The starting design is an 81-residue minibinder that lays two helices against a protein-tyrosine-phosphatase from Bacillales. All structures and outcomes here are computed predictions, not measurements, and real binding may differ.

Target sequence: MADNKKTKVLFVCLGNICRSPMAEAVLRHKAEEQGLGGIVEAGSCGTGDWHLGHSPHEGTRRMLDAAGISCQGMISTLVSRQALEQADYIVCMDEKNEQDVRELLREWSIEPDGELLRFMELLPGQERAGVPDPYYTGDFEETFRLVNVGCDRLLSLIKNDQARLAGHARV

Starting binder: QHLTQAERDEATYLSLHIGRLRRQIGRLQRRIARSRAIEASGRASAGEKAQAREDRLADQVKLERAQIKLADVIRELEAIL

Along binder helix 1, Y13 rests among the target's L122, P124, R153 and L157, and R20 forms salt bridges with target E115 and E121. Further on, Q24, R27 and R31 hydrogen-bond to the backbone of an acidic target loop, E111 to G114. Binder helix 2 reaches that loop through K62, then runs along a target helix bearing D161, R164, L165 and H168. Every mutation is in the binder, and each candidate is built on the best design so far and compared with it.

## Candidate 1: E76S

E76, on helix 2, forms a salt bridge with target R164. Introducing E76S sharply lowers the predicted affinity, and the mutation is dropped. The variant cannot be placed reliably on the target. Serine is short and uncharged, so loss of the ion pair is a plausible cause.

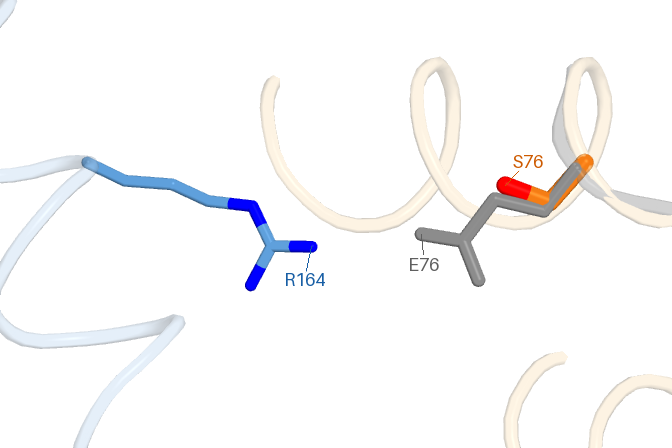
E76S near target R164, with the variant overlaid on the earlier design's pose, the old side chain in gray, the new one in orange and the target in blue. Here and below, any dashes link polar atoms that lie close in one sampled model; a bond that most other predictions lack is treated as absent in the text.

## Candidate 2: R34D

R34, on helix 1, only grazes target E111. Scoring R34D suggests much poorer predicted binding, so arginine stays. No dependable bound arrangement emerges. Although the original contact is marginal, an aspartate here may be repelled by the acidic loop.

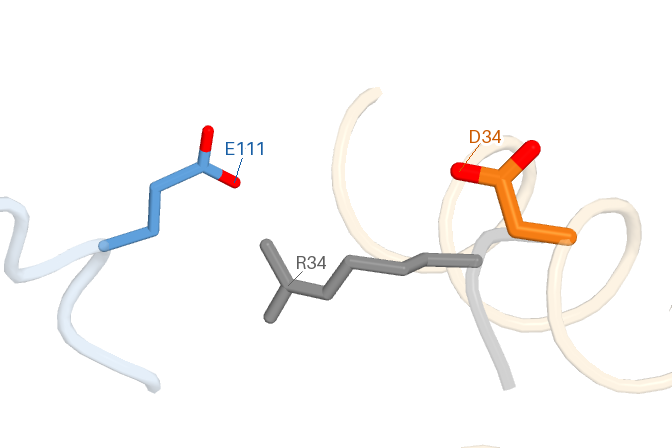
R34D beside target E111.

## Candidate 3: Q24R

Q24, on helix 1, hydrogen-bonds to the backbone of target D113 and lies against G114. Introduced into the binder, Q24R gives a severely compromised predicted affinity and is set aside. The binder's placement becomes uncertain. A positive charge might seem to suit an acidic loop, but arginine is probably too long for a position so close to the target backbone.

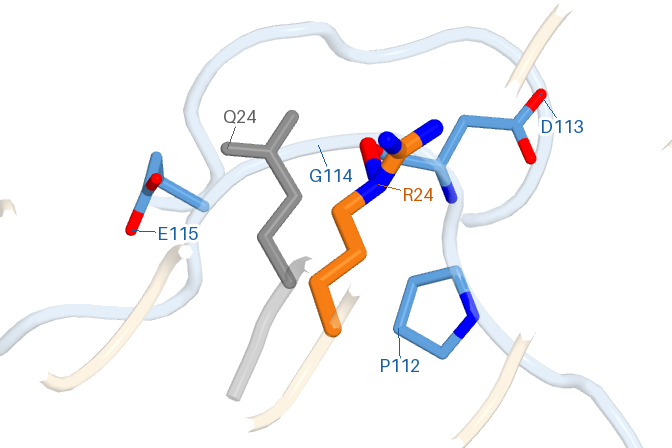
Q24R with target P112, D113, G114 and E115.

## Candidate 4: D72A

D72, on helix 2, leans on target R164 and forms a salt bridge with it. With D72A introduced, the predicted affinity rises greatly, and this becomes the best design so far.

Alanine still touches R164, and the surrounding contacts shift. Binder H17 gains a hydrogen bond to target D161, and binder I68 and K69 settle against target L165. K69 also gives up its salt bridges with target E115 and D161 and its contact with R164. A small side chain that favors helices may let helix 2 seat better, which can be worth more than exposed ion pairs.

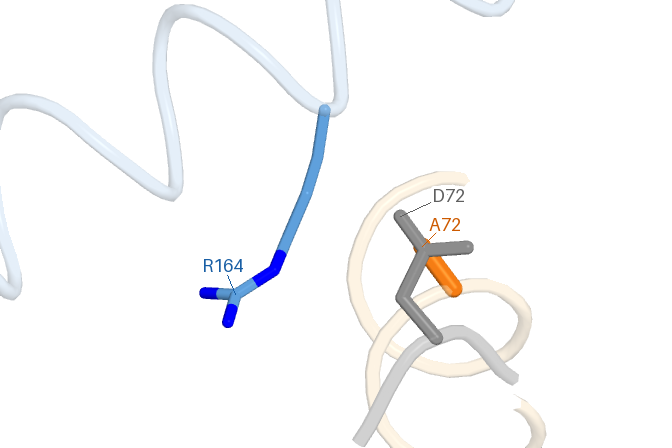
D72A beside target R164.

## Candidate 5: R30H and V73N

R30, on helix 1, pairs with target E111, while V73, on helix 2, touches target R164. For the binder carrying R30H and V73N, the predicted association is on par with the best design so far, and neither mutation is kept.

H30 only brushes E111, and binder R27 no longer rests on it, but N73 hydrogen-bonds to target D161 and R164. A loss and a gain may cancel, or both may be minor.

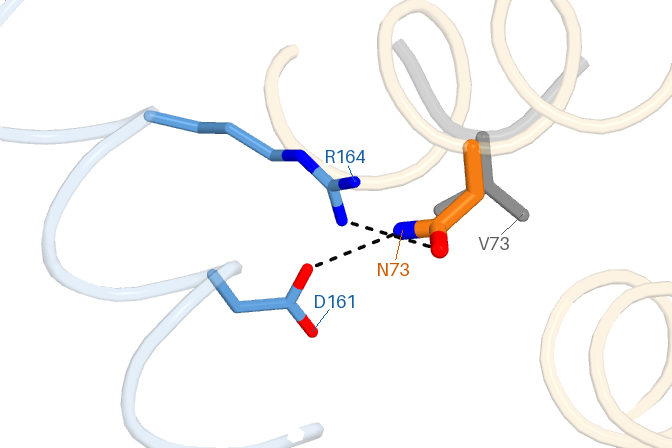
V73N with target D161 and R164.

## Candidate 6: L14D and I68N

L14, on helix 1, scarcely reaches target R164, and I68, on helix 2, lies against target L165 and H168. Introducing L14D and I68N greatly lowers the expected affinity, and both are discarded.

The complex cannot be modelled with confidence. Both mutations replace a hydrophobic side chain with a polar one, which could disturb the interface or the binder's own fold. Their separate effects are unknown.

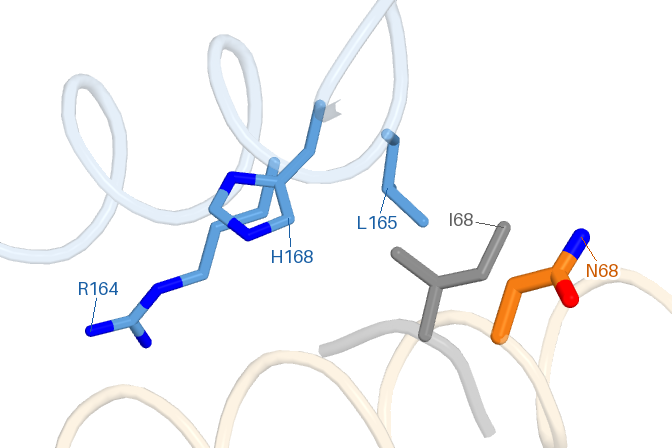
I68N with target R164, L165 and H168.

## Candidate 7: Y13F and R31G

On helix 1, Y13 now contacts target L122, P124 and R153. R31 lies along target E111, hydrogen-bonds to its backbone and pairs with D113. Scoring Y13F with R31G suggests poorer predicted binding, so neither is carried forward.

F13 keeps L122 and R153 and trades P124 for L157, whereas G31 makes no lasting contact. Glycine, which also tends to destabilize helices, is the likelier cause, though the pair does not isolate it.

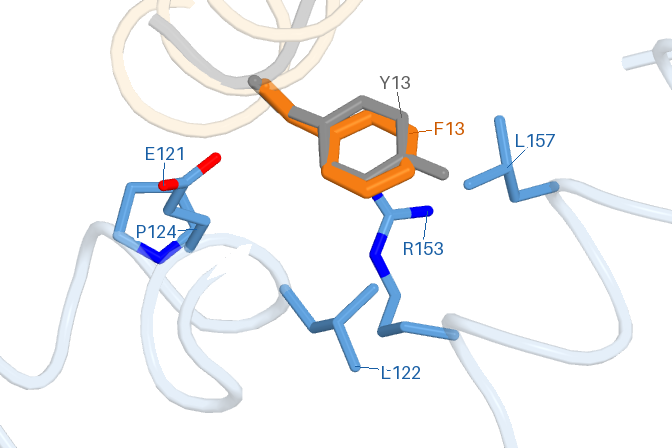
Y13F among target E121, L122, P124, R153 and L157.

## Candidate 8: D9E

D9, early in helix 1, skims target P124 and G125. Introduced into the binder, D9E leaves the computed affinity about the same and is not adopted. The longer glutamate rests against G125, but this contact at the rim seems to add little when the side chain remains acidic.

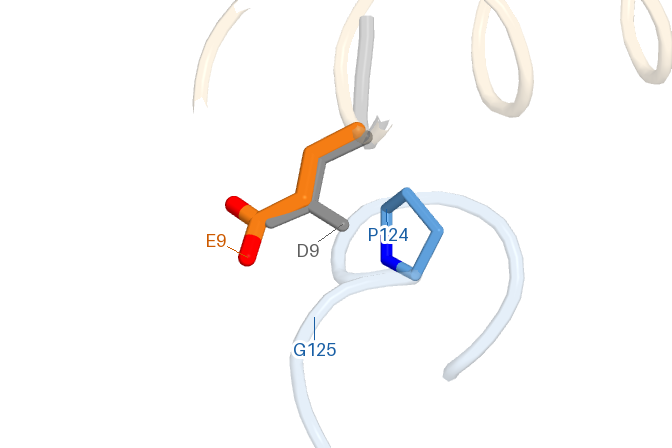
D9E near target P124 and G125.

## Candidate 9: R31Y

Binder R31 engages the backbone of target E111 and the charge of D113. With R31Y introduced, the predicted affinity falls steeply, and arginine is retained. No trustworthy placement is found. Tyrosine has bulk but no positive charge, so this single mutation suggests that the loop depends on arginine's charge and flexible reach.

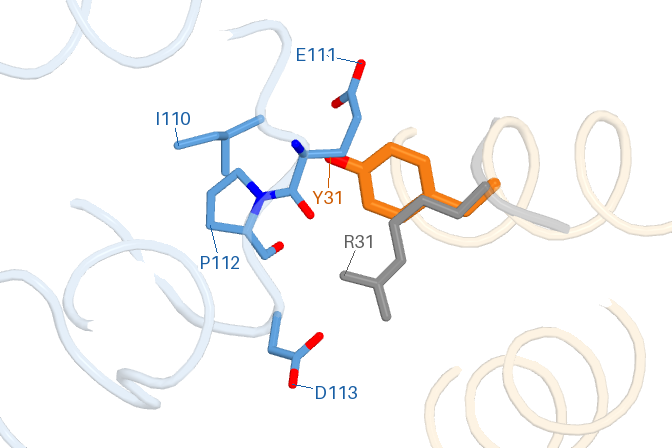
R31Y overlaid on the earlier design's pose, with target I110, E111, P112 and D113.

## Candidate 10: L28F

L28, on helix 1, has no consistent contact with the target. For the binder carrying L28F, the predicted association is favored over the best design so far, and the mutation joins D72A. The phenyl ring reaches target D113, probably extending the contact surface while leaving the loop's polar interactions intact.

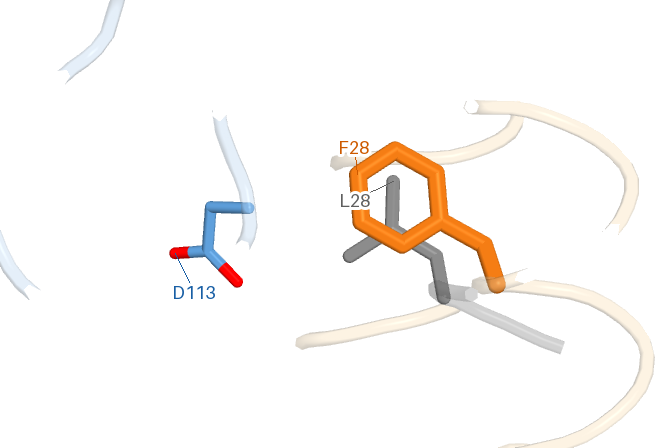
L28F beside target D113.

## Candidate 11: D9L and R23E

On helix 1, D9 sits at the edge of target P124 and G125, and R23 holds its positive charge close to target R102. Introducing D9L and R23E raises the predicted affinity, and both are carried forward.

L9 rests on G125, and E23 forms a salt bridge with R102. Binder K69 regains its ion pair with target E115. Meanwhile, binder Y13 leaves target P124, H17 loses its hydrogen bond to target D161, and R20 no longer lies against target E115, though their salt bridge remains. Turning repulsion into attraction is an appealing explanation, but neither mutation is tested alone, and leucine may also contribute.

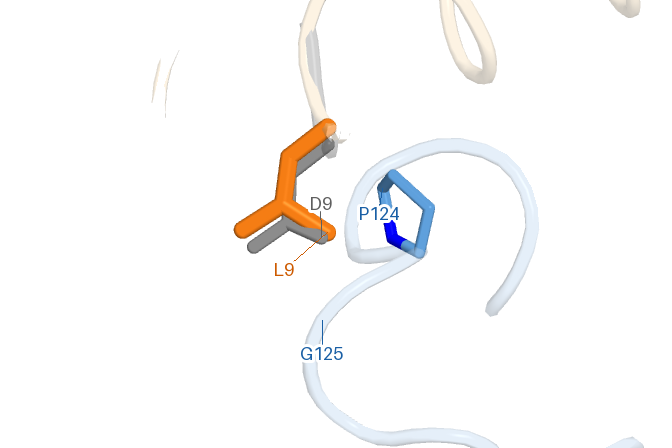
D9L near target P124 and G125.

## Candidate 12: L21K and R30N

On helix 1, L21 lightly touches target E115, and R30 forms a salt bridge with target E111. Scoring L21K with R30N suggests weaker predicted binding, and the pair is dropped.

K21 lies against E115 and pairs with both it and target D161, while binder K69 loses its own bridge to E115. N30 hardly reaches E111. The new ion pairs thus come at the expense of existing ones, and may not repay the cost of drawing a lysine out of water.

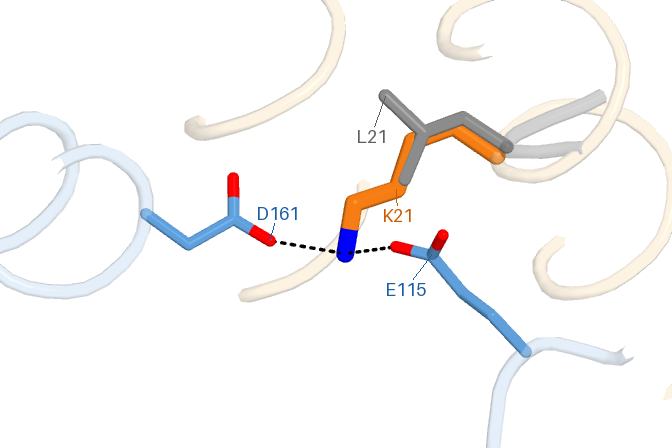
L21K with target E115 and D161.

## Candidate 13: L16N and R31N

On helix 1, L16 covers target E121, and R31 holds target E111 and D113. Introduced together, L16N and R31N give a badly compromised predicted affinity, and neither is kept.

N16 only grazes E121. N31 still touches E111 but makes neither the backbone hydrogen bond nor the salt bridge. This fits the other replacements of R31, although losing leucine's nonpolar surface may add to the damage.

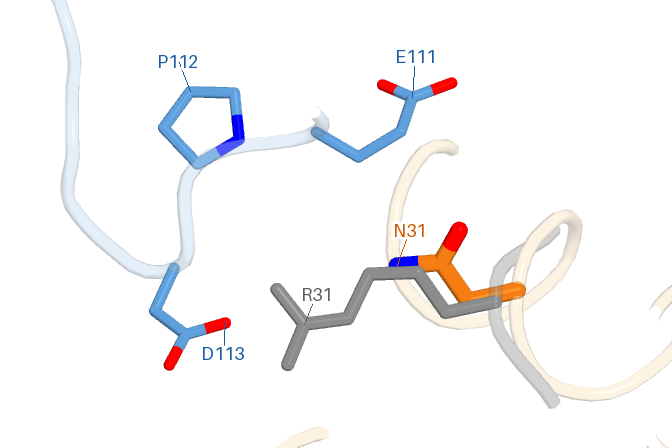
R31N with target E111, P112 and D113.

## Candidate 14: H17K

H17, on helix 1, hydrogen-bonds to target E115 and touches L157. With H17K introduced, the modelled affinity holds roughly steady, so histidine stays.

K17 contacts both residues and forms salt bridges with target E115 and D161. It also approaches the positive target R164, and binder K69 loses its pairing with E115. The gains and costs appear to balance, with the lysines perhaps competing for the same acid.

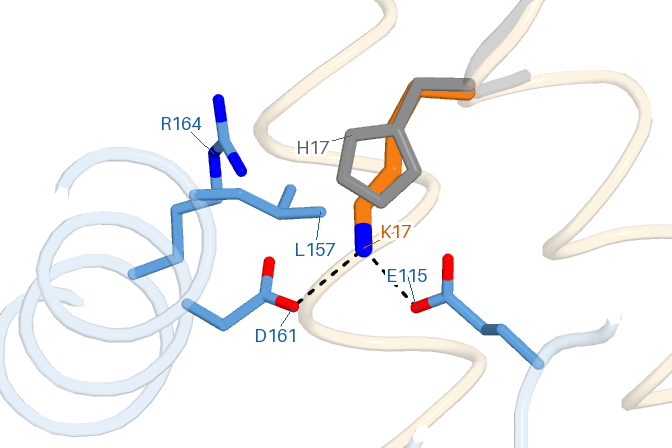
H17K among target E115, L157, D161 and R164.

## Candidate 15: R27S and K69H

R27, on helix 1, lies across target E111 and P112 and hydrogen-bonds to the backbone of P112 and G114. K69, on helix 2, pairs with target E115 and touches D161 and L165. For the binder carrying R27S and K69H, the predicted association is disfavored relative to the best design so far, which stands.

S27 touches and hydrogen-bonds to target E111, and H69 does likewise with target D161 and R164. Binder R30 settles onto E111, while I68 leaves target L165. The new bonds probably fail to replace the lost backbone contacts and salt bridge, but either mutation could be responsible.

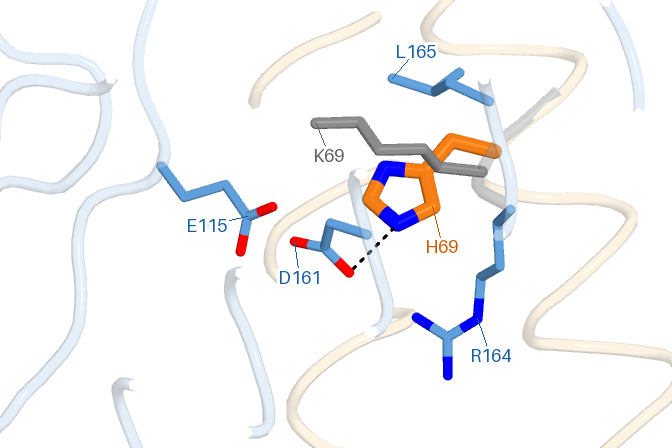
K69H with target E115, D161, R164 and L165.

## Candidate 16: F28P and K62N

F28, on helix 1, and K62, on helix 2, both rest against target D113, and K62 also pairs with its charge. Introducing F28P and K62N lowers the predicted affinity, and both are rejected.

P28 has no stable target contact, and N62 offers D113 only a hydrogen bond. Binder Q24 now leans on D113, but R31 no longer lies along target E111. Like charges also draw close, binder R27 to target R102 and binder D59 to target D113. Proline may distort helix 1, and the lost salt bridge may matter too.

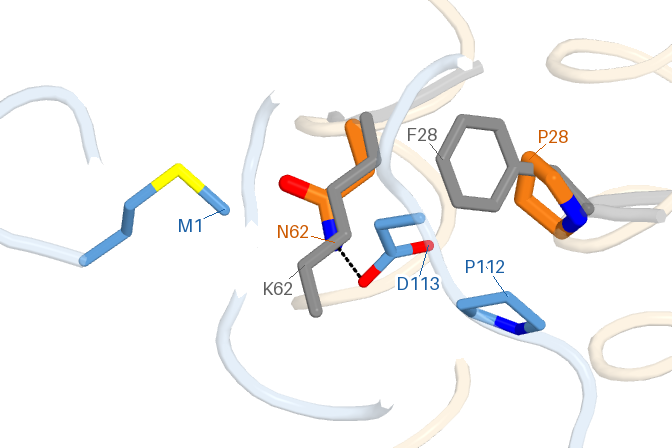
K62N and F28P with target M1, P112 and D113.

## The best design overall

Candidate 11 ranks best. It carries D9L, R23E, L28F and D72A, has a confidently modelled interface and is predicted to bind far better than the starting design.

Final binder: QHLTQAERLEATYLSLHIGRLREQIGRFQRRIARSRAIEASGRASAGEKAQAREDRLADQVKLERAQIKLAAVIRELEAIL

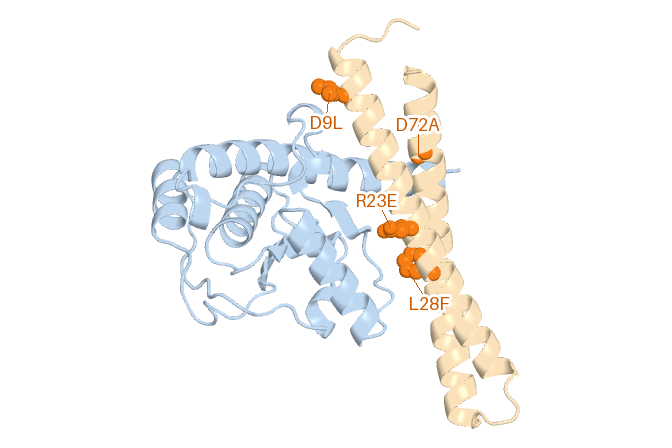
The whole final complex, with the target in pale blue, the binder in pale orange and side chains that differ from the start as orange spheres.

## What this target wants

The predictions favor a binder that surrounds the target's acidic loop with positive charges and hydrogen bonds to its backbone. Single mutations support binder Q24, R31 and R34, along with an aromatic ring at 28, while the evidence for R27 and K62 comes from paired changes. Elsewhere on helix 1, the favored design has nonpolar or aromatic side chains at 9, 13 and 16, R20 between target E115 and E121, and an acid at 23 facing target R102, though none of these choices is tested alone.

On helix 2, the predictions favor a small residue at 72 and glutamate at 76, both facing target R164, and probably a hydrophobic residue at 68. They disfavor an acid at 34, arginine at 24 and every tested replacement of R31, and they give reason to avoid glycine or proline within helix 1. Extra lysines near target E115 and D161 bring no predicted gain in the candidates tried, so a new salt bridge is best weighed against the contacts it displaces.